The target is FliS, a bacterial flagellar secretion chaperone.

Target sequence: MKDGYTAYQTANIDTADQGKLILIAYDVAIKHCRLALEIFADRTKAEERTKHLFKVQDAVAELMGALRLDVGDIAKNLYRLYEYMNWRLVNAGIKQKPEHVQEVLGYLTDLRGAWKDAVESIKAQKKVSMDNGQPASIAVSG

Starting nanobody, numbered sequentially along its chain: QVQLVETGGGLVQPGGSLRLSCTASGFIFEIAIATWYRQAPGKQRELVAVINAVENEANYTDSVRGRFTISRDNTKNMVYLQMNSLKPEDTAVYYCNVNGIRSWGQGTQVTVSS

In silico complex, binder last:
Amino acid sequence: MKDGYTAYQTANIDTADQGKLILIAYDVAIKHCRLALEIFADRTKAEERTKHLFKVQDAVAELMGALRLDVGDIAKNLYRLYEYMNWRLVNAGIKQKPEHVQEVLGYLTDLRGAWKDAVESIKAQKKVSMDNGQPASIAVSG
Amino acid sequence: QVQLVETGGGLVQPGGSLRLSCTASGFIFEIAIATWYRQAPGKQRELVAVINAVENEANYTDSVRGRFTISRDNTKNMVYLQMNSLKPEDTAVYYCNVNGIRSWGQGTQVTVSS
Repeated sequence: MKDGYTAYQTANIDTADQGKLILIAYDVAIKHCRLALEIFADRTKAEERTKHLFKVQDAVAELMGALRLDVGDIAKNLYRLYEYMNWRLVNAGIKQKPEHVQEVLGYLTDLRGAWKDAVESIKAQKKVSMDNGQPASIAVSG
Repeated sequence: QVQLVETGGGLVQPGGSLRLSCTASGFIFEIAIATWYRQAPGKQRELVAVINAVENEANYTDSVRGRFTISRDNTKNMVYLQMNSLKPEDTAVYYCNVNGIRSWGQGTQVTVSS
């Protein structure tokens, strides 16, 4: 998923704090995918499953809203992938297909890994700057 | 900023038909999924139909399959729900949604009664 790295760096990851917010959205989506899968076959918990699927869709919508669609095709392609995920999640509820949720979970897990690497790379660059005697700008940037 | 306006609701007898419309603005409509939901008094909002922007594929809950048809016109930023063979249990406020569940309009009331 190399294109996932580029899409979010192109789409405006300028600080580690922004990167942490994106990671939180992935973690929420992944958590609720897993919770929905755990109870998917239990027909006494269909309402609870639906609430988890809504929470996944909400988190994906946060990820879509964070993209800068005016900055290029990579951001637009990632937006289309998120739209596809929402399509799969809605159909999982209609058709009772846990494999749709599993597919979405796979995409989210891969994208989260790529995003975590990007955030850690930014932190490593800042740490190198601090070790070279440039610590003051971090304290001001809030 | 997405704005959604649902219209076309009304009072209709059992077996009748209505066509709901949803106008979406402030968004790149042609790459988003569109859904219709409904909410009866005292019940949770439930999914009715979904249409995929990329493939123009549609799906429906079992209670409406064969009776309802979702469609869209991307040149007009419109989503439609054709409702045929209406039953009293179809009575609800109908909402469209675009791009997941983040955007909601005011809804349009459908009442099926004799």

All structures and changes in binding described here are computed predictions, not laboratory measurements.

## Position 32 in CDR1

Does A32G weaken or strengthen binding to the target? It is predicted to strengthen it, and this candidate becomes the working design. Alanine only grazes target E83, and glycine grazes Y79 and E83. Elsewhere, binder E30 gains a backbone hydrogen bond to Y79 and binder R102 meets target D58, while binder I33 loses contact with E83. Removing the methyl group may let the loop settle differently.

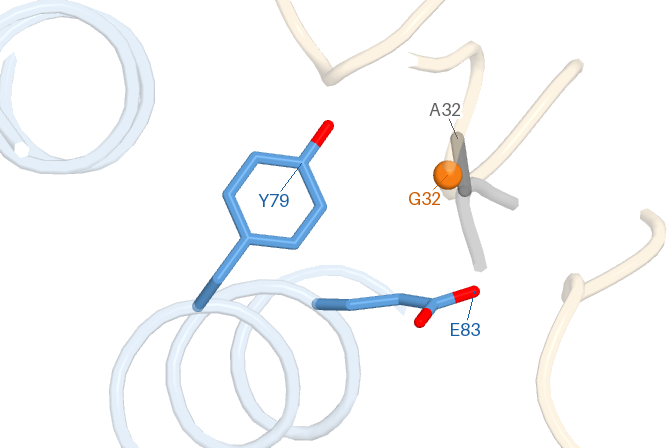
A32G beside target Y79 and E83, with the old side chain gray, the new one orange and target residues blue. Each close-up shows one of several predicted models, with close polar atoms joined by dashes; the text goes by what most predictions agree on, which may be fewer bonds.

## A ring at 32

Would G32Y hurt how this binder sticks? Yes, it is predicted to hurt badly, so glycine stays. Where glycine brushes target Y79 and E83, tyrosine leaves the binder without a reliable placement. There is probably too little room for a ring.

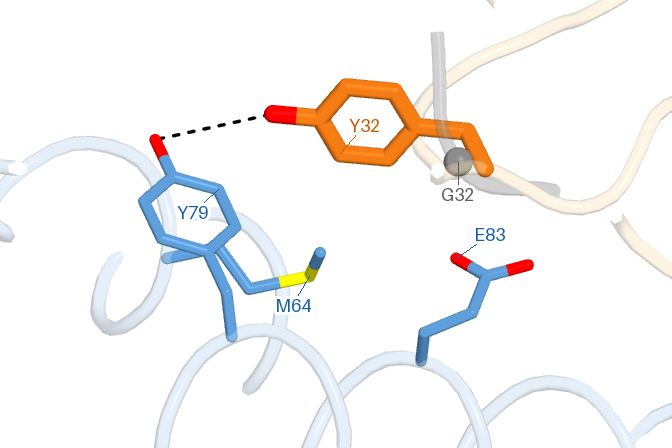
G32Y with target M64, Y79 and E83.

## Position 53 in CDR2

Does the A53S candidate bind more tightly than the working design? No, predicted binding is essentially unchanged, and alanine is kept. Its backbone hydrogen bonds to target E83, whereas serine makes no lasting contact, which suggests that this bond is dispensable.

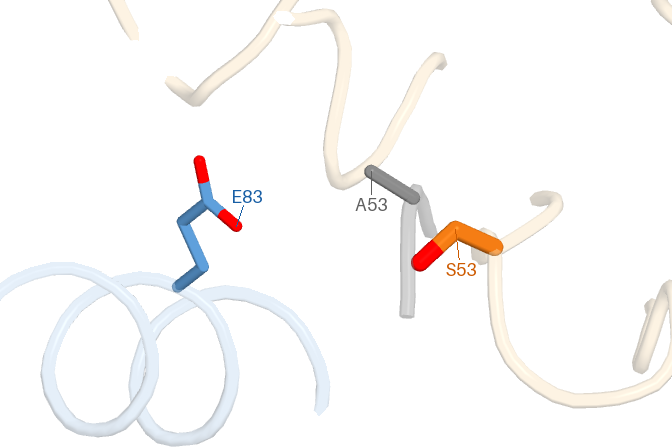
A53S with target E83.

## Position 29 in CDR1

What does F29I do to affinity? It raises predicted affinity, and joins A32G in the working design. Phenylalanine rests on L69 in a target loop; isoleucine lies against K76, Y79 and R80 on a target helix. The smaller, branched side chain may fit better among the ring and long carbon chains there.

Binder Y37 also gains a hydrogen bond to target Q57, and binder N99 settles against target Y79 and E83. The backbone bonds from binder E30 and A53 disappear, as does binder R102's contact with target D58, so the benefit may reflect a wider adjustment.

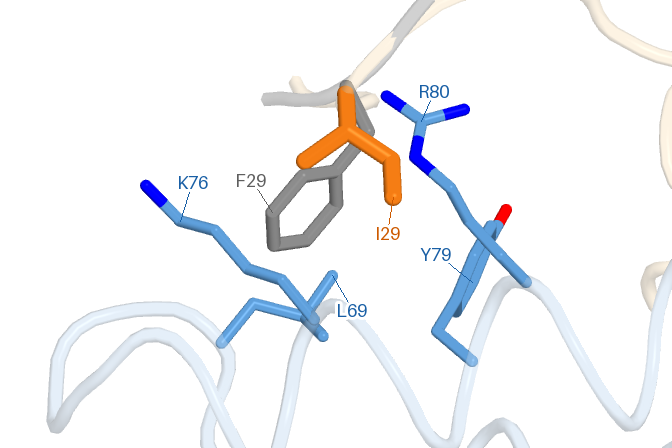
F29I, with the old binder laid onto the new pose, beside target L69, K76, Y79 and R80.

## A hydroxyl at 32

Does G32S strengthen binding or weaken it? It weakens it in the prediction, and is dropped. Serine turns glycine's faint contact with target E83 into a hydrogen bond, and binder R102 reaches target A61, but binder I29 loses target Y79. Glycine has now outdone alanine, tyrosine and serine, suggesting that space or backbone freedom matters more here than an extra bond.

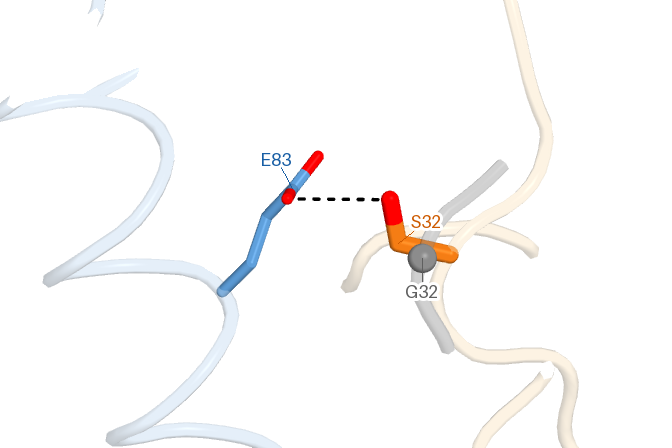
G32S with target E83.

## Position 33 in CDR1

Would I33V hurt the binder's grip? Yes, the predicted loss is large, so isoleucine remains. It nestles against target E83, N86 and W87, while the valine candidate yields no dependable bound arrangement. Valine is just one carbon smaller, so filling this spot completely seems important.

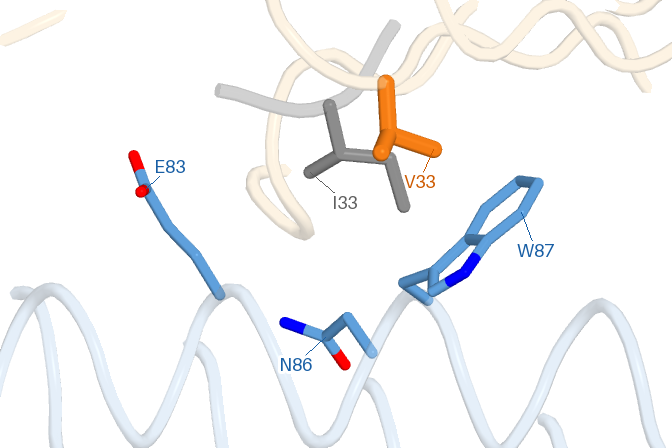
I33V with target E83, N86 and W87.

## Position 100 in CDR3

Does G100N make the binder hold more tightly than the working design? No, modelled binding is much weaker, and glycine stays. Glycine skims target A61, M64 and N86. Asparagine presses against target Q57 and N86 and hydrogen bonds to the Q57 backbone, while binder R102 gains target A61. These added contacts do not explain the loss; perhaps the loop needs a shape that glycine adopts more easily.

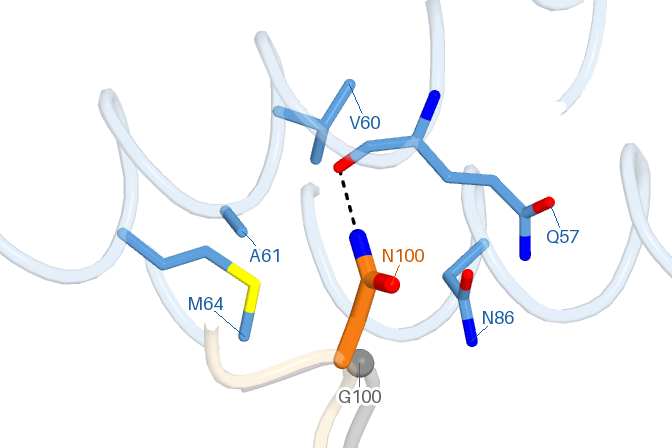
G100N with target Q57, V60, A61, M64 and N86.

## Position 54 in CDR2

What does V54K do to affinity for the target? It sharply reduces computed affinity, and is set aside. Neither valine nor lysine touches the target consistently, so the contacts offer no explanation. An effect of the added charge or of loop shape is possible.

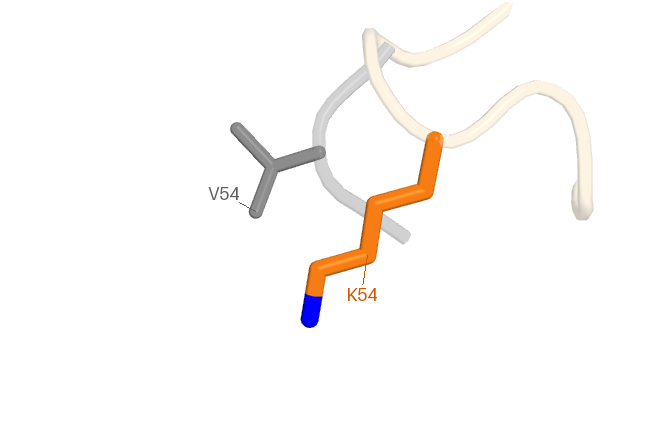
V54K, with no target residue close enough to draw.

## Position 52 in CDR2

Does N52F weaken or strengthen binding? It is predicted to weaken it greatly, so asparagine is retained. Asparagine lies against target W87. Pairing that tryptophan with another aromatic ring might sound attractive, but the resulting complex cannot be modelled with confidence. Phenylalanine may be too bulky for this site.

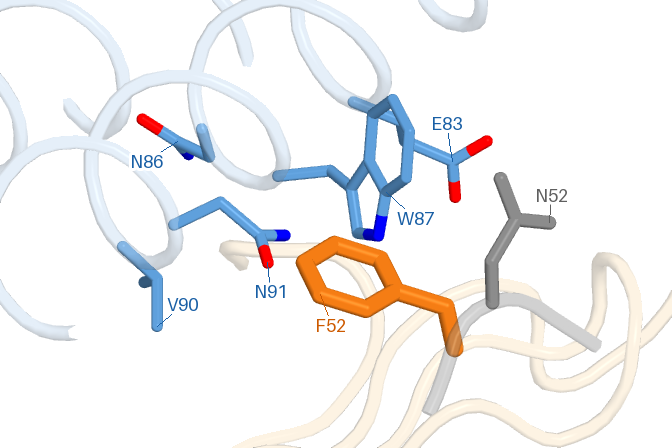
N52F with target E83, N86, W87, V90 and N91.

## Position 59 in CDR2

Would N59Q hurt how the binder holds on? Yes, it is expected to hurt a great deal, and is not kept. Asparagine hydrogen bonds to target N91 and leans on I94. Glutamine touches target I94 and K95 but loses the bond, and binder I29 comes away from target Y79. The extra carbon probably carries the amide past its partner.

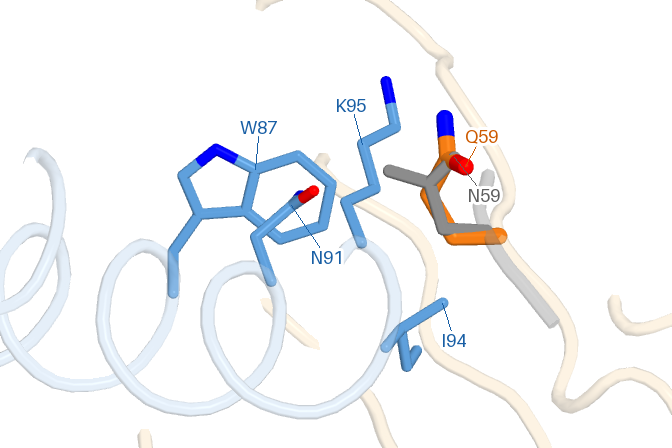
N59Q with target W87, N91, I94 and K95.

## A charge at 100

Does the G100K candidate bind more tightly than the working design? No, its predicted binding is far weaker, and glycine again stays. The light contacts with target A61, M64 and N86 give way to an uncertain placement of the binder. With asparagine also faring poorly, the trouble seems to be having a side chain here, more than charge alone.

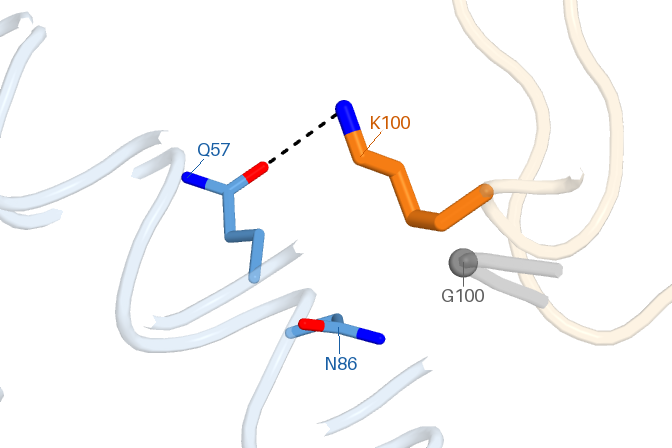
G100K with target Q57 and N86.

## Position 57 in CDR2

And what does E57T do to affinity? It leaves predicted affinity about where it is, so glutamate stays. Glutamate lies along target W87, which the shorter threonine scarcely reaches. Binder I33 gains a backbone hydrogen bond to target E83, while binder R102 loses its packing against target E62. These shifts may cancel, or each may matter little.

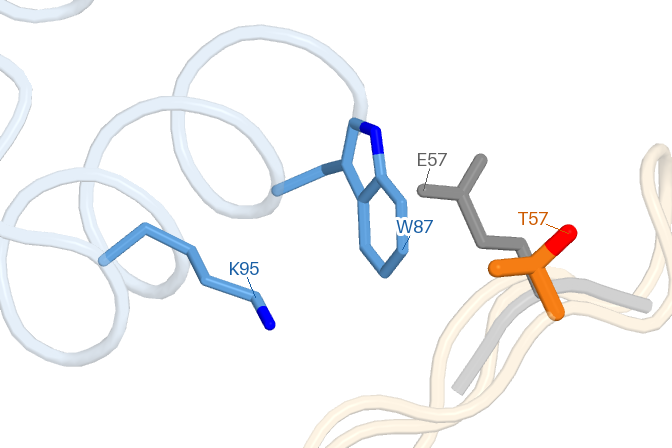
E57T with target W87 and K95.

## Position 99 in CDR3

Does N99F strengthen or weaken binding? It weakens modelled binding severely, and is discarded. Asparagine hydrogen bonds to target Y79 and sits against Y79 and E83. Phenylalanine spreads across target V60, M64, Y82, E83 and N86, bonding to Y79 through its backbone, while binder Y37 loses its bond to target Q57. Broader packing apparently cannot replace the fit of a small polar group.

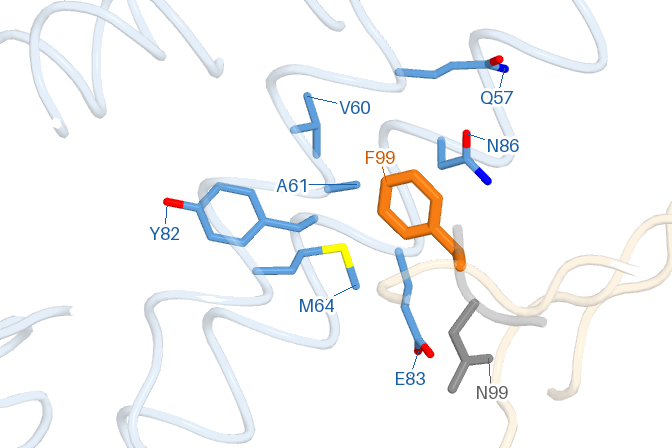
N99F with target Q57, V60, A61, M64, Y82, E83 and N86.

## A polar ring at 99

Would N99H hurt binding? Yes, the prediction is much worse, so asparagine remains. Histidine hydrogen bonds to target N86 and, through its backbone, to Y79, and binder I33 gains a backbone bond to target E83. But asparagine's packing against Y79 and E83 is gone. Both rings fare badly, which points to size and shape mattering beyond polarity.

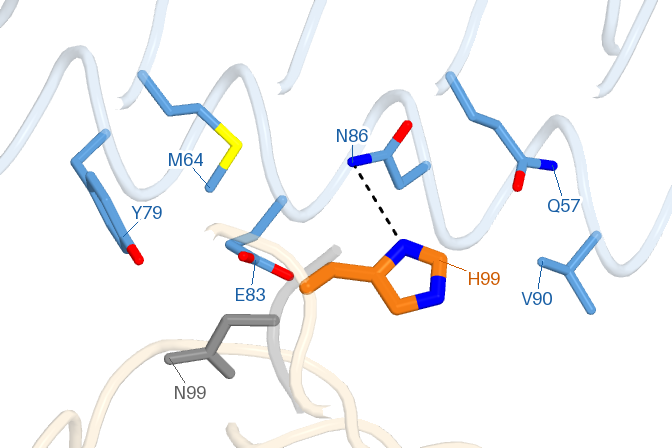
N99H with target Q57, M64, Y79, E83, N86 and V90.

## Position 35 in CDR1

Does the T35I candidate bind more tightly than the working design? Yes, it is predicted to, and the change is kept. Threonine has no persistent target contact, while isoleucine just reaches target V90. Two backbone hydrogen bonds appear, from binder I33 to target E83 and from binder N99 to target N86. The larger, nonpolar side chain may help position its neighbours. The I33 bond alone is unlikely to explain the gain, since it also appears with E57T and N99H.

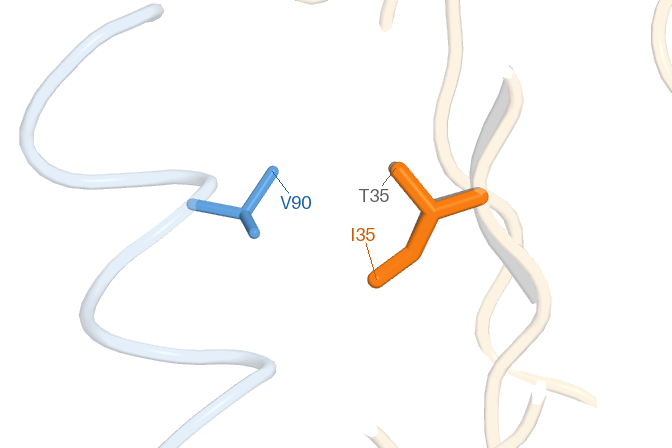
T35I with target V90.

## What FliS asks of a binder

The best design is F29I + A32G + T35I, with a confidently modelled interface and predicted binding far better than at the start.

Final sequence: QVQLVETGGGLVQPGGSLRLSCTASGFIIEIGIAIWYRQAPGKQRELVAVINAVENEANYTDSVRGRFTISRDNTKNMVYLQMNSLKPEDTAVYYCNVNGIRSWGQGTQVTVSS

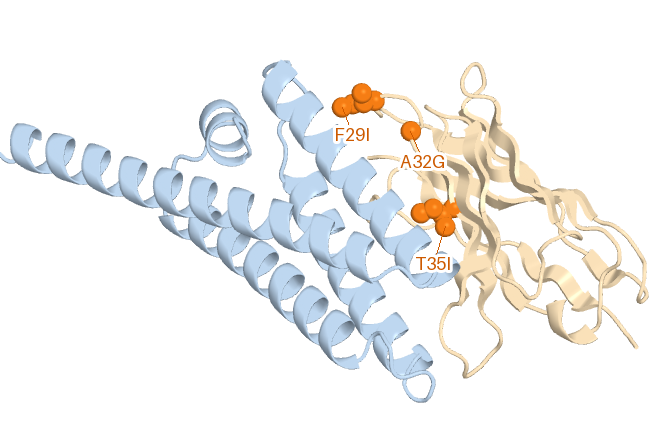
The whole final complex, with the target pale blue, the binder pale orange and side chains that differ from the start as orange spheres.

The predictions favor a close fit to a mostly helical surface. In CDR1, they favor branched, nonpolar isoleucine at three places: 29 against target L69, K76 and Y79; 33 against target E83, N86 and W87; and 35 near target V90. They prefer compact, polar asparagine at binder 52 beside target W87, at 59 bonding to target N91, and at 99 bonding to target Y79. At binder 32 and 100, glycine beats every alternative tried.

Other modelled contacts are untested by any change. Binder L47 and V50 cover the hydrophobic patch of target W87, V90 and I94, binder Y37 and Q44 meet target F54, and binder R102 forms a salt bridge with target E62. Binder E57 pairs with target K95 in the final complex, although threonine there, like serine at 53, makes little difference when tried.

The predictions argue against rings at binder 32, 52 or 99, shortening 33, lengthening 59, and lysine at 54 or 100. They also caution against adding contacts for their own sake, since several candidates gain hydrogen bonds or packing and are still expected to bind less well.